The target is a polysaccharide deacetylase family protein from Enterobacterales: MKRIHLSFDDGPHPVNTLQILETLKEYNIKATFFVLGERVKNYGSIVEEIIAEGHRVGNHTYDHKDLTTLSEQEITDEIRTTEKLIAQHAPVDHIIRPPYGSRNTKVNNGACNLNCVSACF

The starting binder is a nanobody, numbered sequentially along its chain: QVQLQESGGGLVQAGGSLRLSCAASGSNISDAFTGWYRQAPGKEREFVATINGGDTPFYADSVKGRFTISRDNAKNTVYLQMNSLKPEDTAVYYCAVVPRREGRSYSGGIYWGQGTQVTVSS

Folding the sequences together gives this model.
């Protein structure tokens, strides 16, 4: 029997993410939080709380740009900057969810250049 | 409870090498997320290297090419091989572990060692 996998994007948010964590704790549910690097800069303690409560943290780029509009170097910078910000708080598995679900060969190549994602395309 | 014991720090001349060890107990590190962090006096703790359950390493730019993270699952130990050391590498080095939960769940928690001093003289 397959389980439902919950995930949340665009965090951490200083109010919403904490409310989600409280609800998930009440129901003993674990989820994956795909965070933005610009938000991690301001709310790193919430990233630590996500991990401390047994959830996963993934990379949702730095500032939520559509990666298909960027060069390979810009894609690498979006992802790498965010990976470094997440890693400052705890060792995690580095997984990525692109904004808008947008993917192409250029996005996949930029992600693979880092050797830090399980989903090289 | 997870307990971590770092060793291998010390005083070394610039250009030298050290190997740090982090022995874990209370959790199996074979599929845990582990890493090394450092804190110099007056600075914030910074990321150095991490390794995931699939043995995929990730390095800070300042150490890439000079440091190598690895683990020995039989000894439940994570290593940091530090080569070509620079005075800027002087810091207290901490091991960190995020255990995976039994089965498909994470157990929660970020566990830190007590730290080991590394001093690189010019």
């Amino acid at each position: 029997m397959k389980r439902i996998h919950l995930s949340f994007d665009d965090g951490p948010h200083p109010v919403n993410t904490l409310q989600i964590l409280e609800t998930l704790k009440e129901y003993n549910i674990k989820a994956t939080f795909f965070v933005l690097g610009e938000r991690v800069k301001n709310y790193g303690s919430i990233v630590e709380e996500i991990i401390a409560e047994g959830h996963r943290v993934g990379n949702h780029t730095y500032d939520h740009k559509d990666l298909t509009t960027l060069s390979e170097q810009e894609i690498t910078d979006e992802i790498r900057t965010t990976e470094k910000l997440i890693a400052q708080h705890a060792p995690v598995d580095h997984i990525i969810r692109p904004p808008y679900g947008s993917r192409n060969t250029k996005v996949n190549n930029g992600a693979c250049n880092l050797n830090c994602v399980s989903a090289c395309f | 409870q997870v307990q971590l014991q770092e060793s291998g720090g010390g005083l070394v001349q610039a250009g030298g090498s050290l190997r740090l060890s982090c022995a874990a107990s209370g959790s199996n590190i074979s599929d845990a997320f582990t890493g090394w962090y450092r804190q110099a006096p007056g600075k914030e703790r910074e990321f150095v290297a991490t390794i995931n359950g699939g043995d995929t390493p990730f390095y800070a730019d300042s150490v890439k090419g000079r440091f190598t993270i690895s683990r020995d699952n039989a000894k439940n130990t994570v290593y940091l091989q530090m080569n070509s050391l620079k005075p800027e590498d002087t810091a207290v080095y901490y091991c960190a572990v995020v255990p995976r939960r039994e089965g498909r769940s994470y157990s929660g928690g970020i566990y830190w060692g007590q730290g080991t001093q590394v001093t690189v003289s010019s």

All structures and binding effects described here are computed predictions, and none has been measured at the bench.

The first mutant swaps G to P at position 109, in the binder's CDR3. In silico, its affinity falls far below that of the starting design. G109 makes a backbone-to-backbone hydrogen bond with target A52, whereas the mutant cannot be placed reliably on the target. Proline restricts the backbone and lacks an amide hydrogen, either of which could upset this pairing.

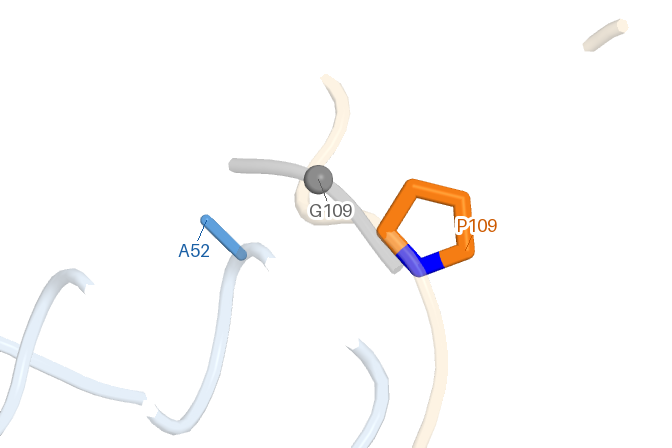
G to P at position 109 beside target A52, with the old side chain in gray, the new in orange and target residues in blue. Throughout, dashed lines are the polar contacts of just the one model drawn; the text goes by what most predictions agree on, which may be fewer bonds.

Taken on its own, Y to G at position 106, in CDR3, is predicted to disfavor binding. Y106 only grazes target K30 and G54, yet with glycine the binder sits differently and this position keeps no lasting contact. The tyrosine may help to shape the loop.

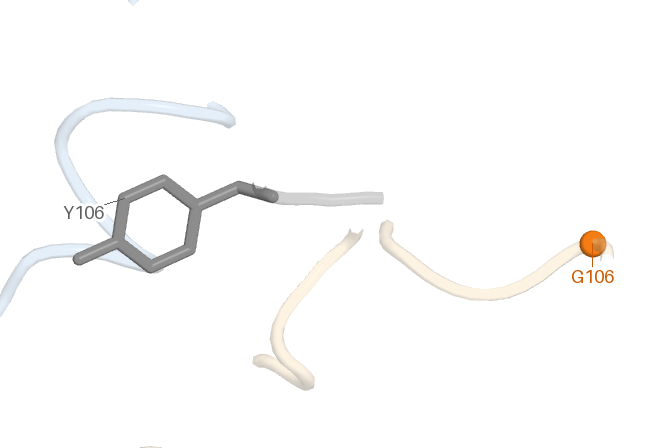
Y to G at position 106, with the old binder overlaid on the new pose and no target residue near enough to draw.

When Y to A at position 106 is introduced into the starting design, predicted binding declines sharply. The light contacts with target K30 and G54 give way to an uncertain placement of the whole binder. The contacts do not explain why alanine fares worse than glycine.

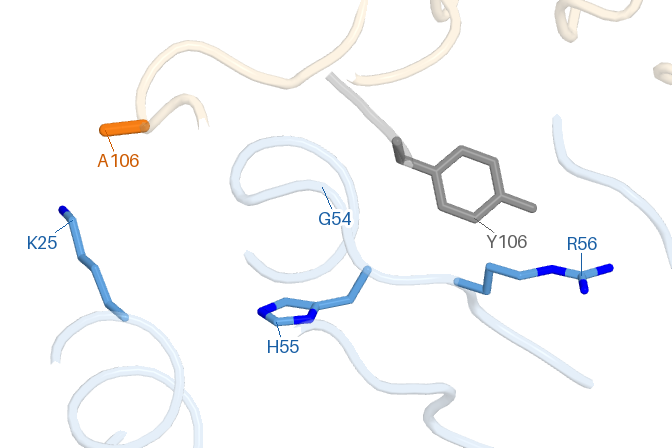
Y to A at position 106, overlaid on the earlier pose near target K25, G54, H55 and R56.

The mutant with V to W at position 98, in CDR3, has much lower computed affinity than the starting design. V98 rests against target I51 and P91, a hydrophobic patch suited to a small nonpolar side chain. Tryptophan yields no dependable complex, possibly because there is little room for anything larger than valine.

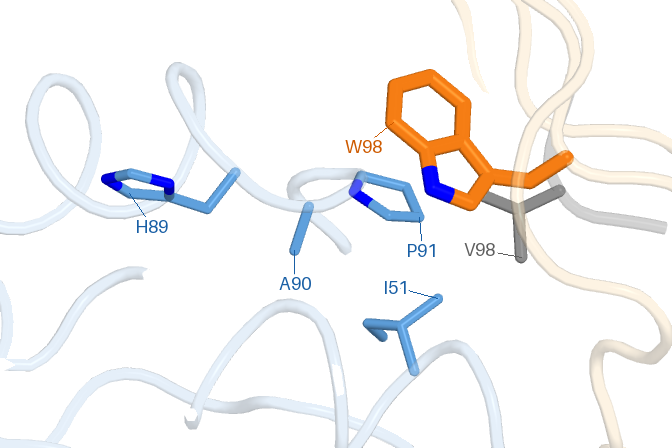
V to W at position 98, with target I51, H89, A90 and P91.

By itself, R to N at position 101, in CDR3, appears to weaken modelled binding. R101 lies against target K30, while the shorter asparagine finds no stable partner and the binder shifts. Binder F33 trades target V92 and D93 for H89 and A90, binder Y106 reaches target P91, and binder Y37 loses its hydrogen bond to the target's A87 backbone.

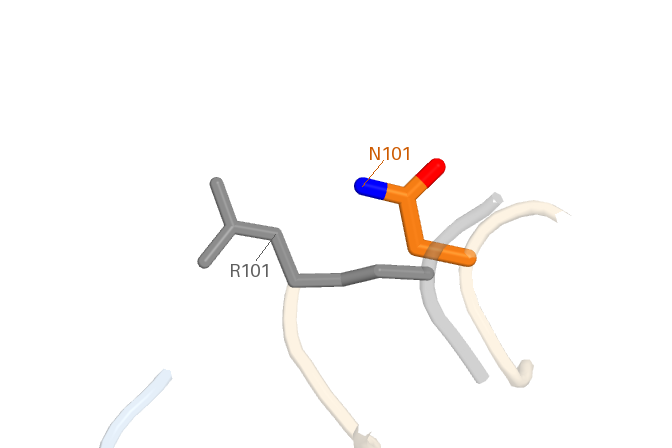
R to N at position 101, with the old binder overlaid on the new pose and no target residue in drawing range.

When I to L at position 110, in CDR3, enters the starting design, predicted binding improves. Both side chains touch target E48 and A90, but leucine leans on A52 instead of I51. Binder S107 now lies against target I51 and hydrogen-bonds to its backbone, and binder Y106 gains target A31. Moving the side-chain branch away from the backbone may let the loop settle more closely. This mutant becomes the best design so far, and L110 is carried forward.

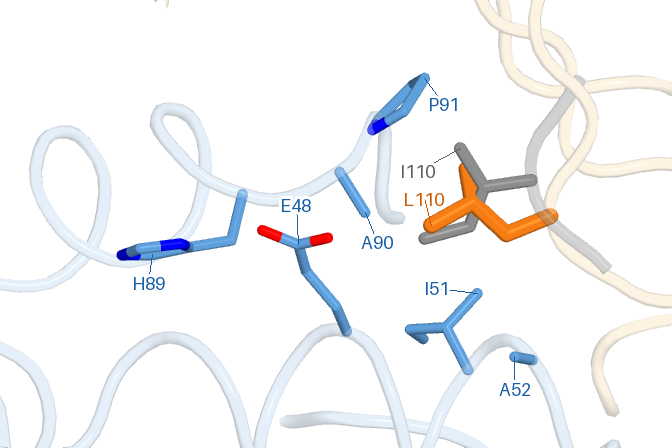
I to L at position 110, among target E48, I51, A52, H89, A90 and P91.

In silico, the mutant with Y to F at position 106 drops far below the best design so far in affinity. With L110 present, Y106 nestles against target K30, A31, H55 and R56. Phenylalanine holds none of these, the binder moves, and its S107 loses hold of target I51. Only the hydroxyl is removed, so it seems to matter, although no hydrogen bond from it to the target is seen.

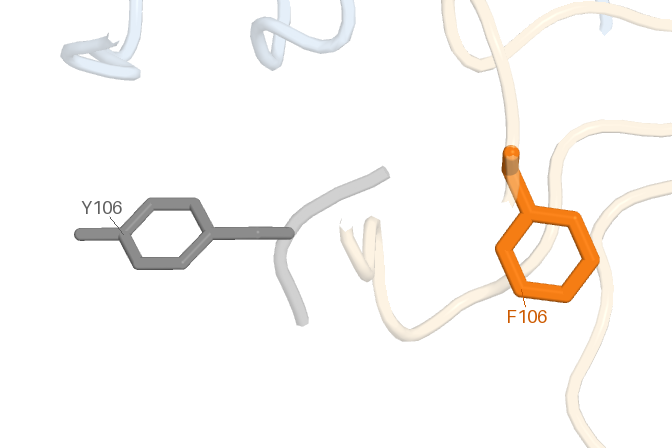
Y to F at position 106, with the old binder superposed on the new pose and no target residue close enough to show.

As a single swap, N to Y at position 52, in CDR2, is predicted to disfavor binding strongly. N52 hydrogen-bonds to target D93 in the starting design, but only skims target V92 and H94 in the best design so far. Tyrosine leaves the binder without a credible placement, perhaps because its ring crowds this target loop.

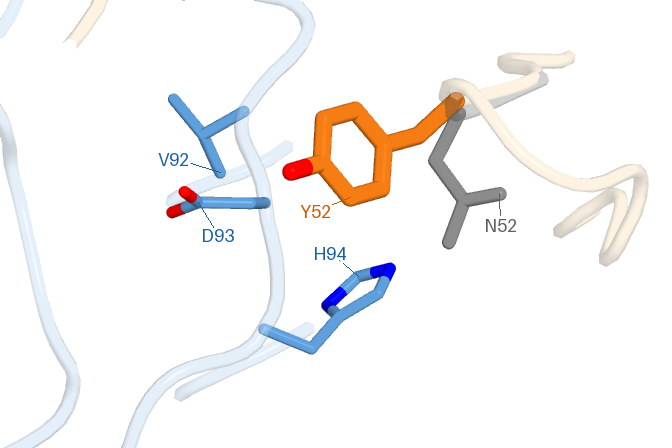
N to Y at position 52, overlaid on the earlier pose beside target V92, D93 and H94.

When G to D at position 109 is added to the best design so far, modelled binding declines steeply. G109 now brushes target I51 and A52, and aspartate gives no reliable complex. Since proline is also poorly tolerated, the position may need glycine's small size or backbone freedom.

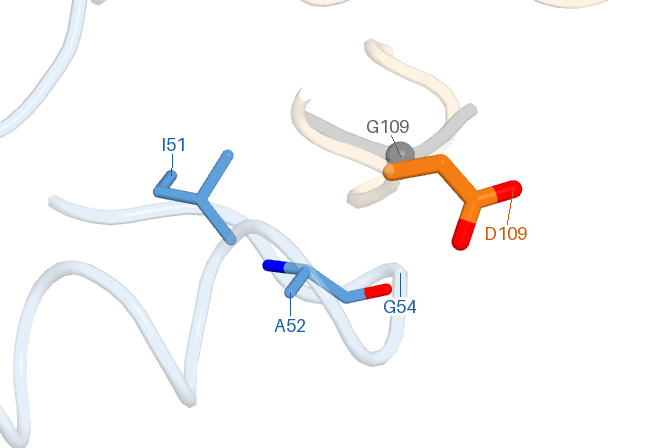
G to D at position 109, overlaid on the earlier pose near target I51, A52 and G54.

Computed affinity for the mutant with S to D at position 105, in CDR3, declines relative to the best design so far. Serine touches target R56, and aspartate keeps that contact and adds a salt bridge. The binder shifts, however. Its T50 and N52 gain hydrogen bonds to the target backbone at A87 and V92, but its F33 leaves target V92 and D93, and its Y37 loses the bond to A87. An attractive charge pair apparently does not repay the rearrangement.

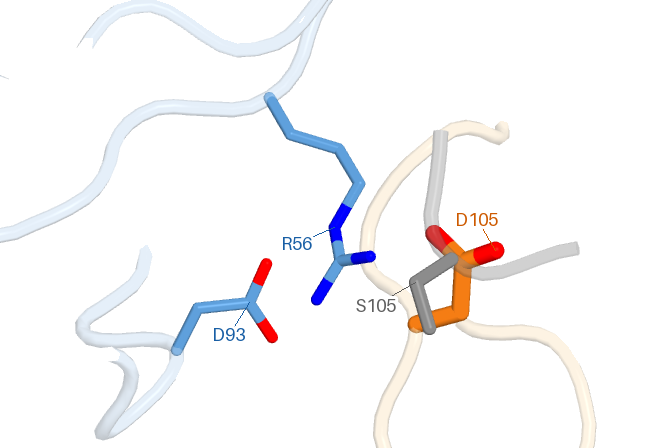
S to D at position 105, with target R56 and D93.

Taken alone, L to V at position 110 is predicted to weaken binding greatly. Leucine spans target E48, A52 and A90, while the valine mutant has no well-defined position on the target. Valine is shorter and, like isoleucine, branches next to the backbone, so it may lack both the reach and the shape.

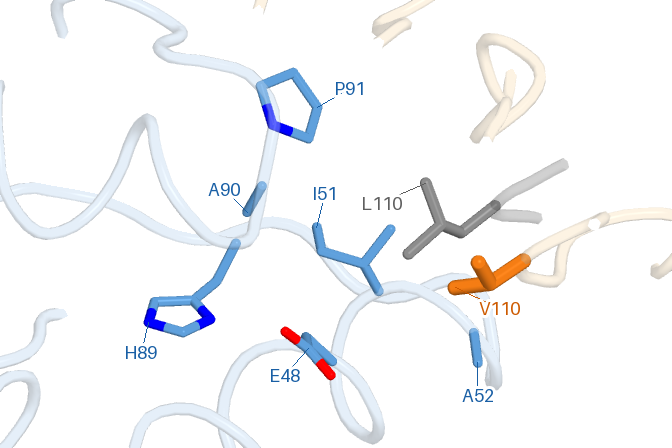
L to V at position 110, among target E48, I51, A52, H89, A90 and P91.

With R to L at position 104, in CDR3, introduced into the best design so far, predicted binding declines. The swap removes a positive charge near target R3, but leucine makes no lasting contact. The binder shifts, its F33 moving from target V92 and D93 to A90, and its Y37 switching its hydrogen bond from the target's A87 backbone to that of Q88. Any relief from repulsion seems to be outweighed.

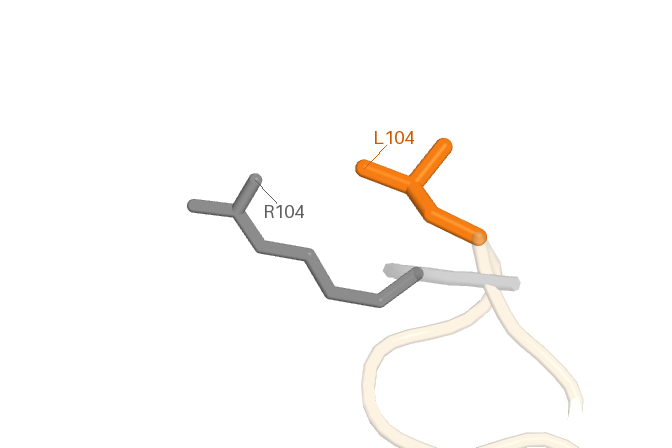
R to L at position 104, with the old binder overlaid on the new pose and no target residue near enough to draw.

In silico, L to W at position 110 leaves affinity far below that of the best design so far. Tryptophan keeps leucine's contact with target A52, gives up A90, reaches I51 and H89, and hydrogen-bonds to the E48 backbone. Its bulk seems to displace the binder, whose F33 again loses target V92 and D93 as its Y37 loses the bond to A87.

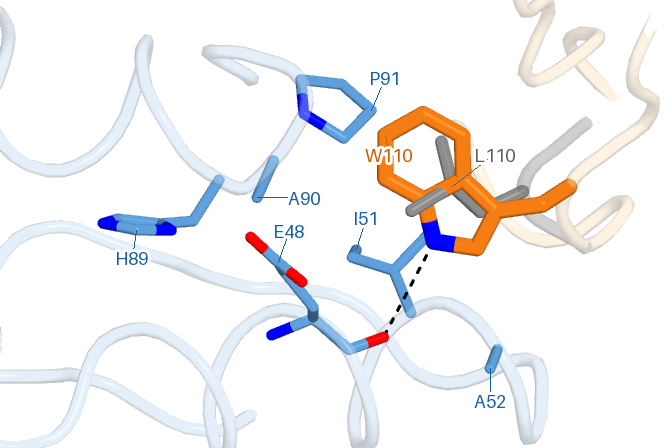
L to W at position 110, among target E48, I51, A52, H89, A90 and P91.

On its own, G to A at position 35, in CDR1, appears to disfavor modelled binding heavily. Glycine lies at the edge of contact with target P91, and alanine holds no steady contact. The binder slides, with the same losses at its F33 and Y37, which suggests that even a methyl group is hard to accommodate here.

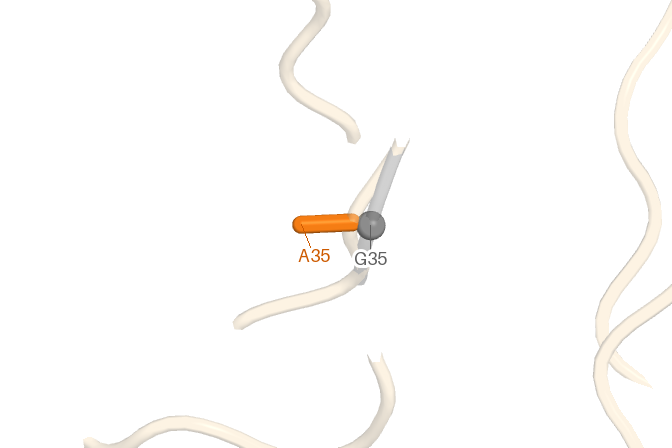
G to A at position 35, with the old binder superposed on the new pose and no target residue in drawing range.

When S to L at position 105 goes into the best design so far, predicted binding falls sharply. Serine sits against target R56, whereas leucine produces no trustworthy complex. Together with the aspartate result, this points to a preference for a small, neutral, polar residue beside that arginine.

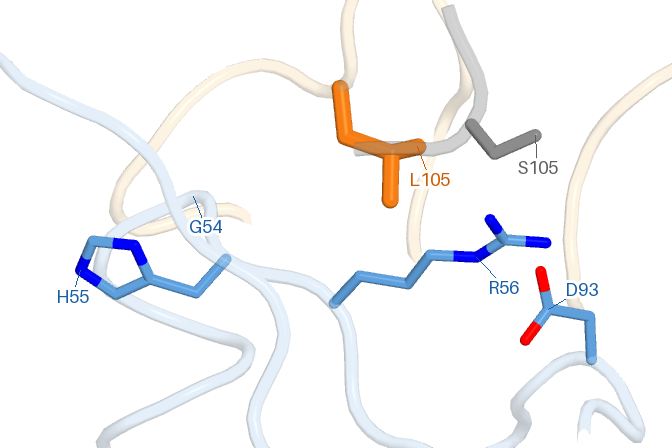
S to L at position 105, overlaid on the earlier pose near target G54, H55, R56 and D93.

The mutant with V to I at position 98 has far lower computed affinity than the best design so far. Valine fits against target I51 and P91, but one extra carbon leaves the binder's placement unresolved. As with tryptophan, a tight limit on size is a plausible cause.

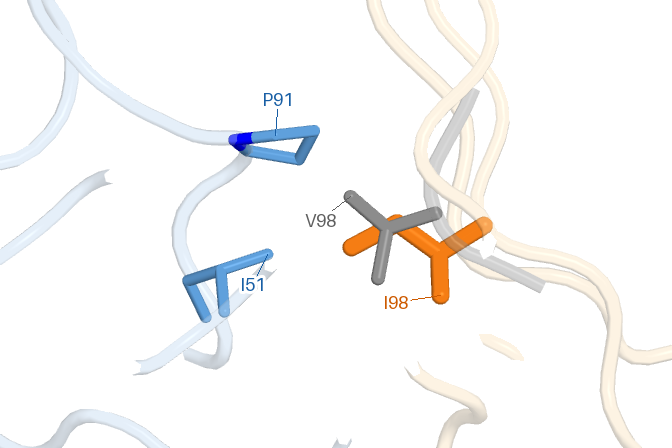
V to I at position 98, with target I51 and P91.

Taken by itself, Y to T at position 106 is predicted to impair binding severely. Tyrosine covers target K30, A31, H55 and R56, while threonine gives no convincing arrangement. Neither a ring alone nor a hydroxyl on a short side chain seems able to stand in for tyrosine.

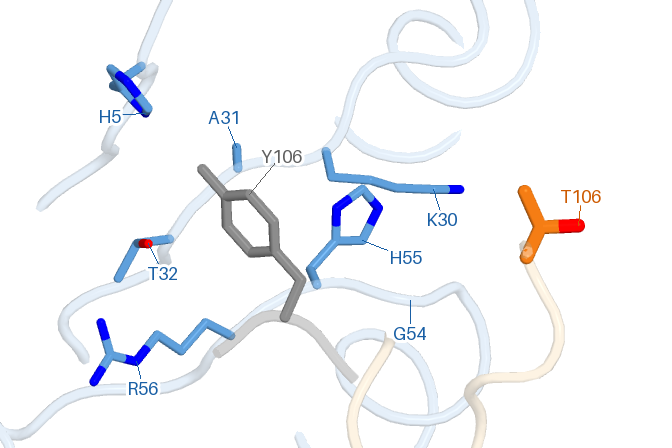
Y to T at position 106, overlaid on the earlier pose near target residues including K30, A31, H55 and R56.

When F to P at position 33, in CDR1, is introduced into the best design so far, predicted binding improves. Proline keeps phenylalanine's contacts with target P91 and V92 but releases D93. Binder N52 now hydrogen-bonds to the target's D93 backbone and touches H94, and binder T56 reaches target N115. Binder R101 no longer sits near the like charge of target K30, though binder R45 loses a salt bridge to target E48 and binder A96 leaves target P91. The smaller ring may let CDR2 approach more closely. The swap is kept.

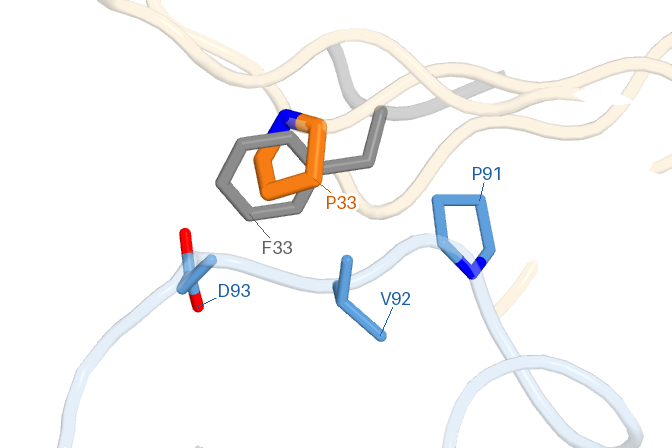
F to P at position 33, with target P91, V92 and D93.

The best design overall combines I to L at position 110 with F to P at position 33. It is predicted to bind far better than the starting design, with moderate confidence in the modelled interface.

Its sequence is: QVQLQESGGGLVQAGGSLRLSCAASGSNISDAPTGWYRQAPGKEREFVATINGGDTPFYADSVKGRFTISRDNAKNTVYLQMNSLKPEDTAVYYCAVVPRREGRSYSGGLYWGQGTQVTVSS

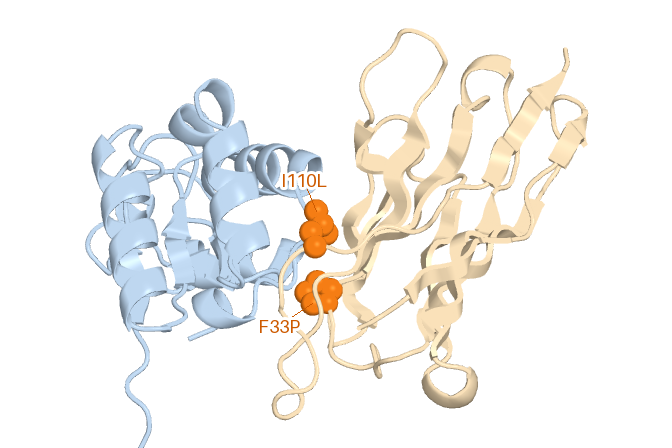
The whole final complex, with the target in pale blue, the binder in pale orange and the swapped side chains, P33 and L110, as orange spheres.

The predictions favor a binder that covers the target's helix and loop from R80 to H94. The binder's aromatic Y37, F47 and F58 supply much of the packing, with Y37 hydrogen-bonding to the target backbone at A87 and A90. Binder T50 touches target P91, and binder D61 pairs with target R80 and K84. These positions are not swapped, so their importance is inferred from contacts alone.

In the binder's CDR1 and CDR2, the predictions favor compact residues: proline at 33, glycine at 35 and asparagine at 52, where it can bond to target D93. In CDR3 they favor valine at 98 against target I51, and leucine at 110, which retains its contact with target A90 in the final model. They also favor keeping binder R101, R104, S105, Y106 and G109, possibly for loop shape, since none is a main contact in the final complex.

They disfavor added bulk at binder positions 35, 52, 98, 105 and 109, any trimming of Y106, and a smaller or much larger side chain at 110. They also argue against gaining a salt bridge or hydrogen bond at the price of a shift that breaks the bond between binder Y37 and target A87.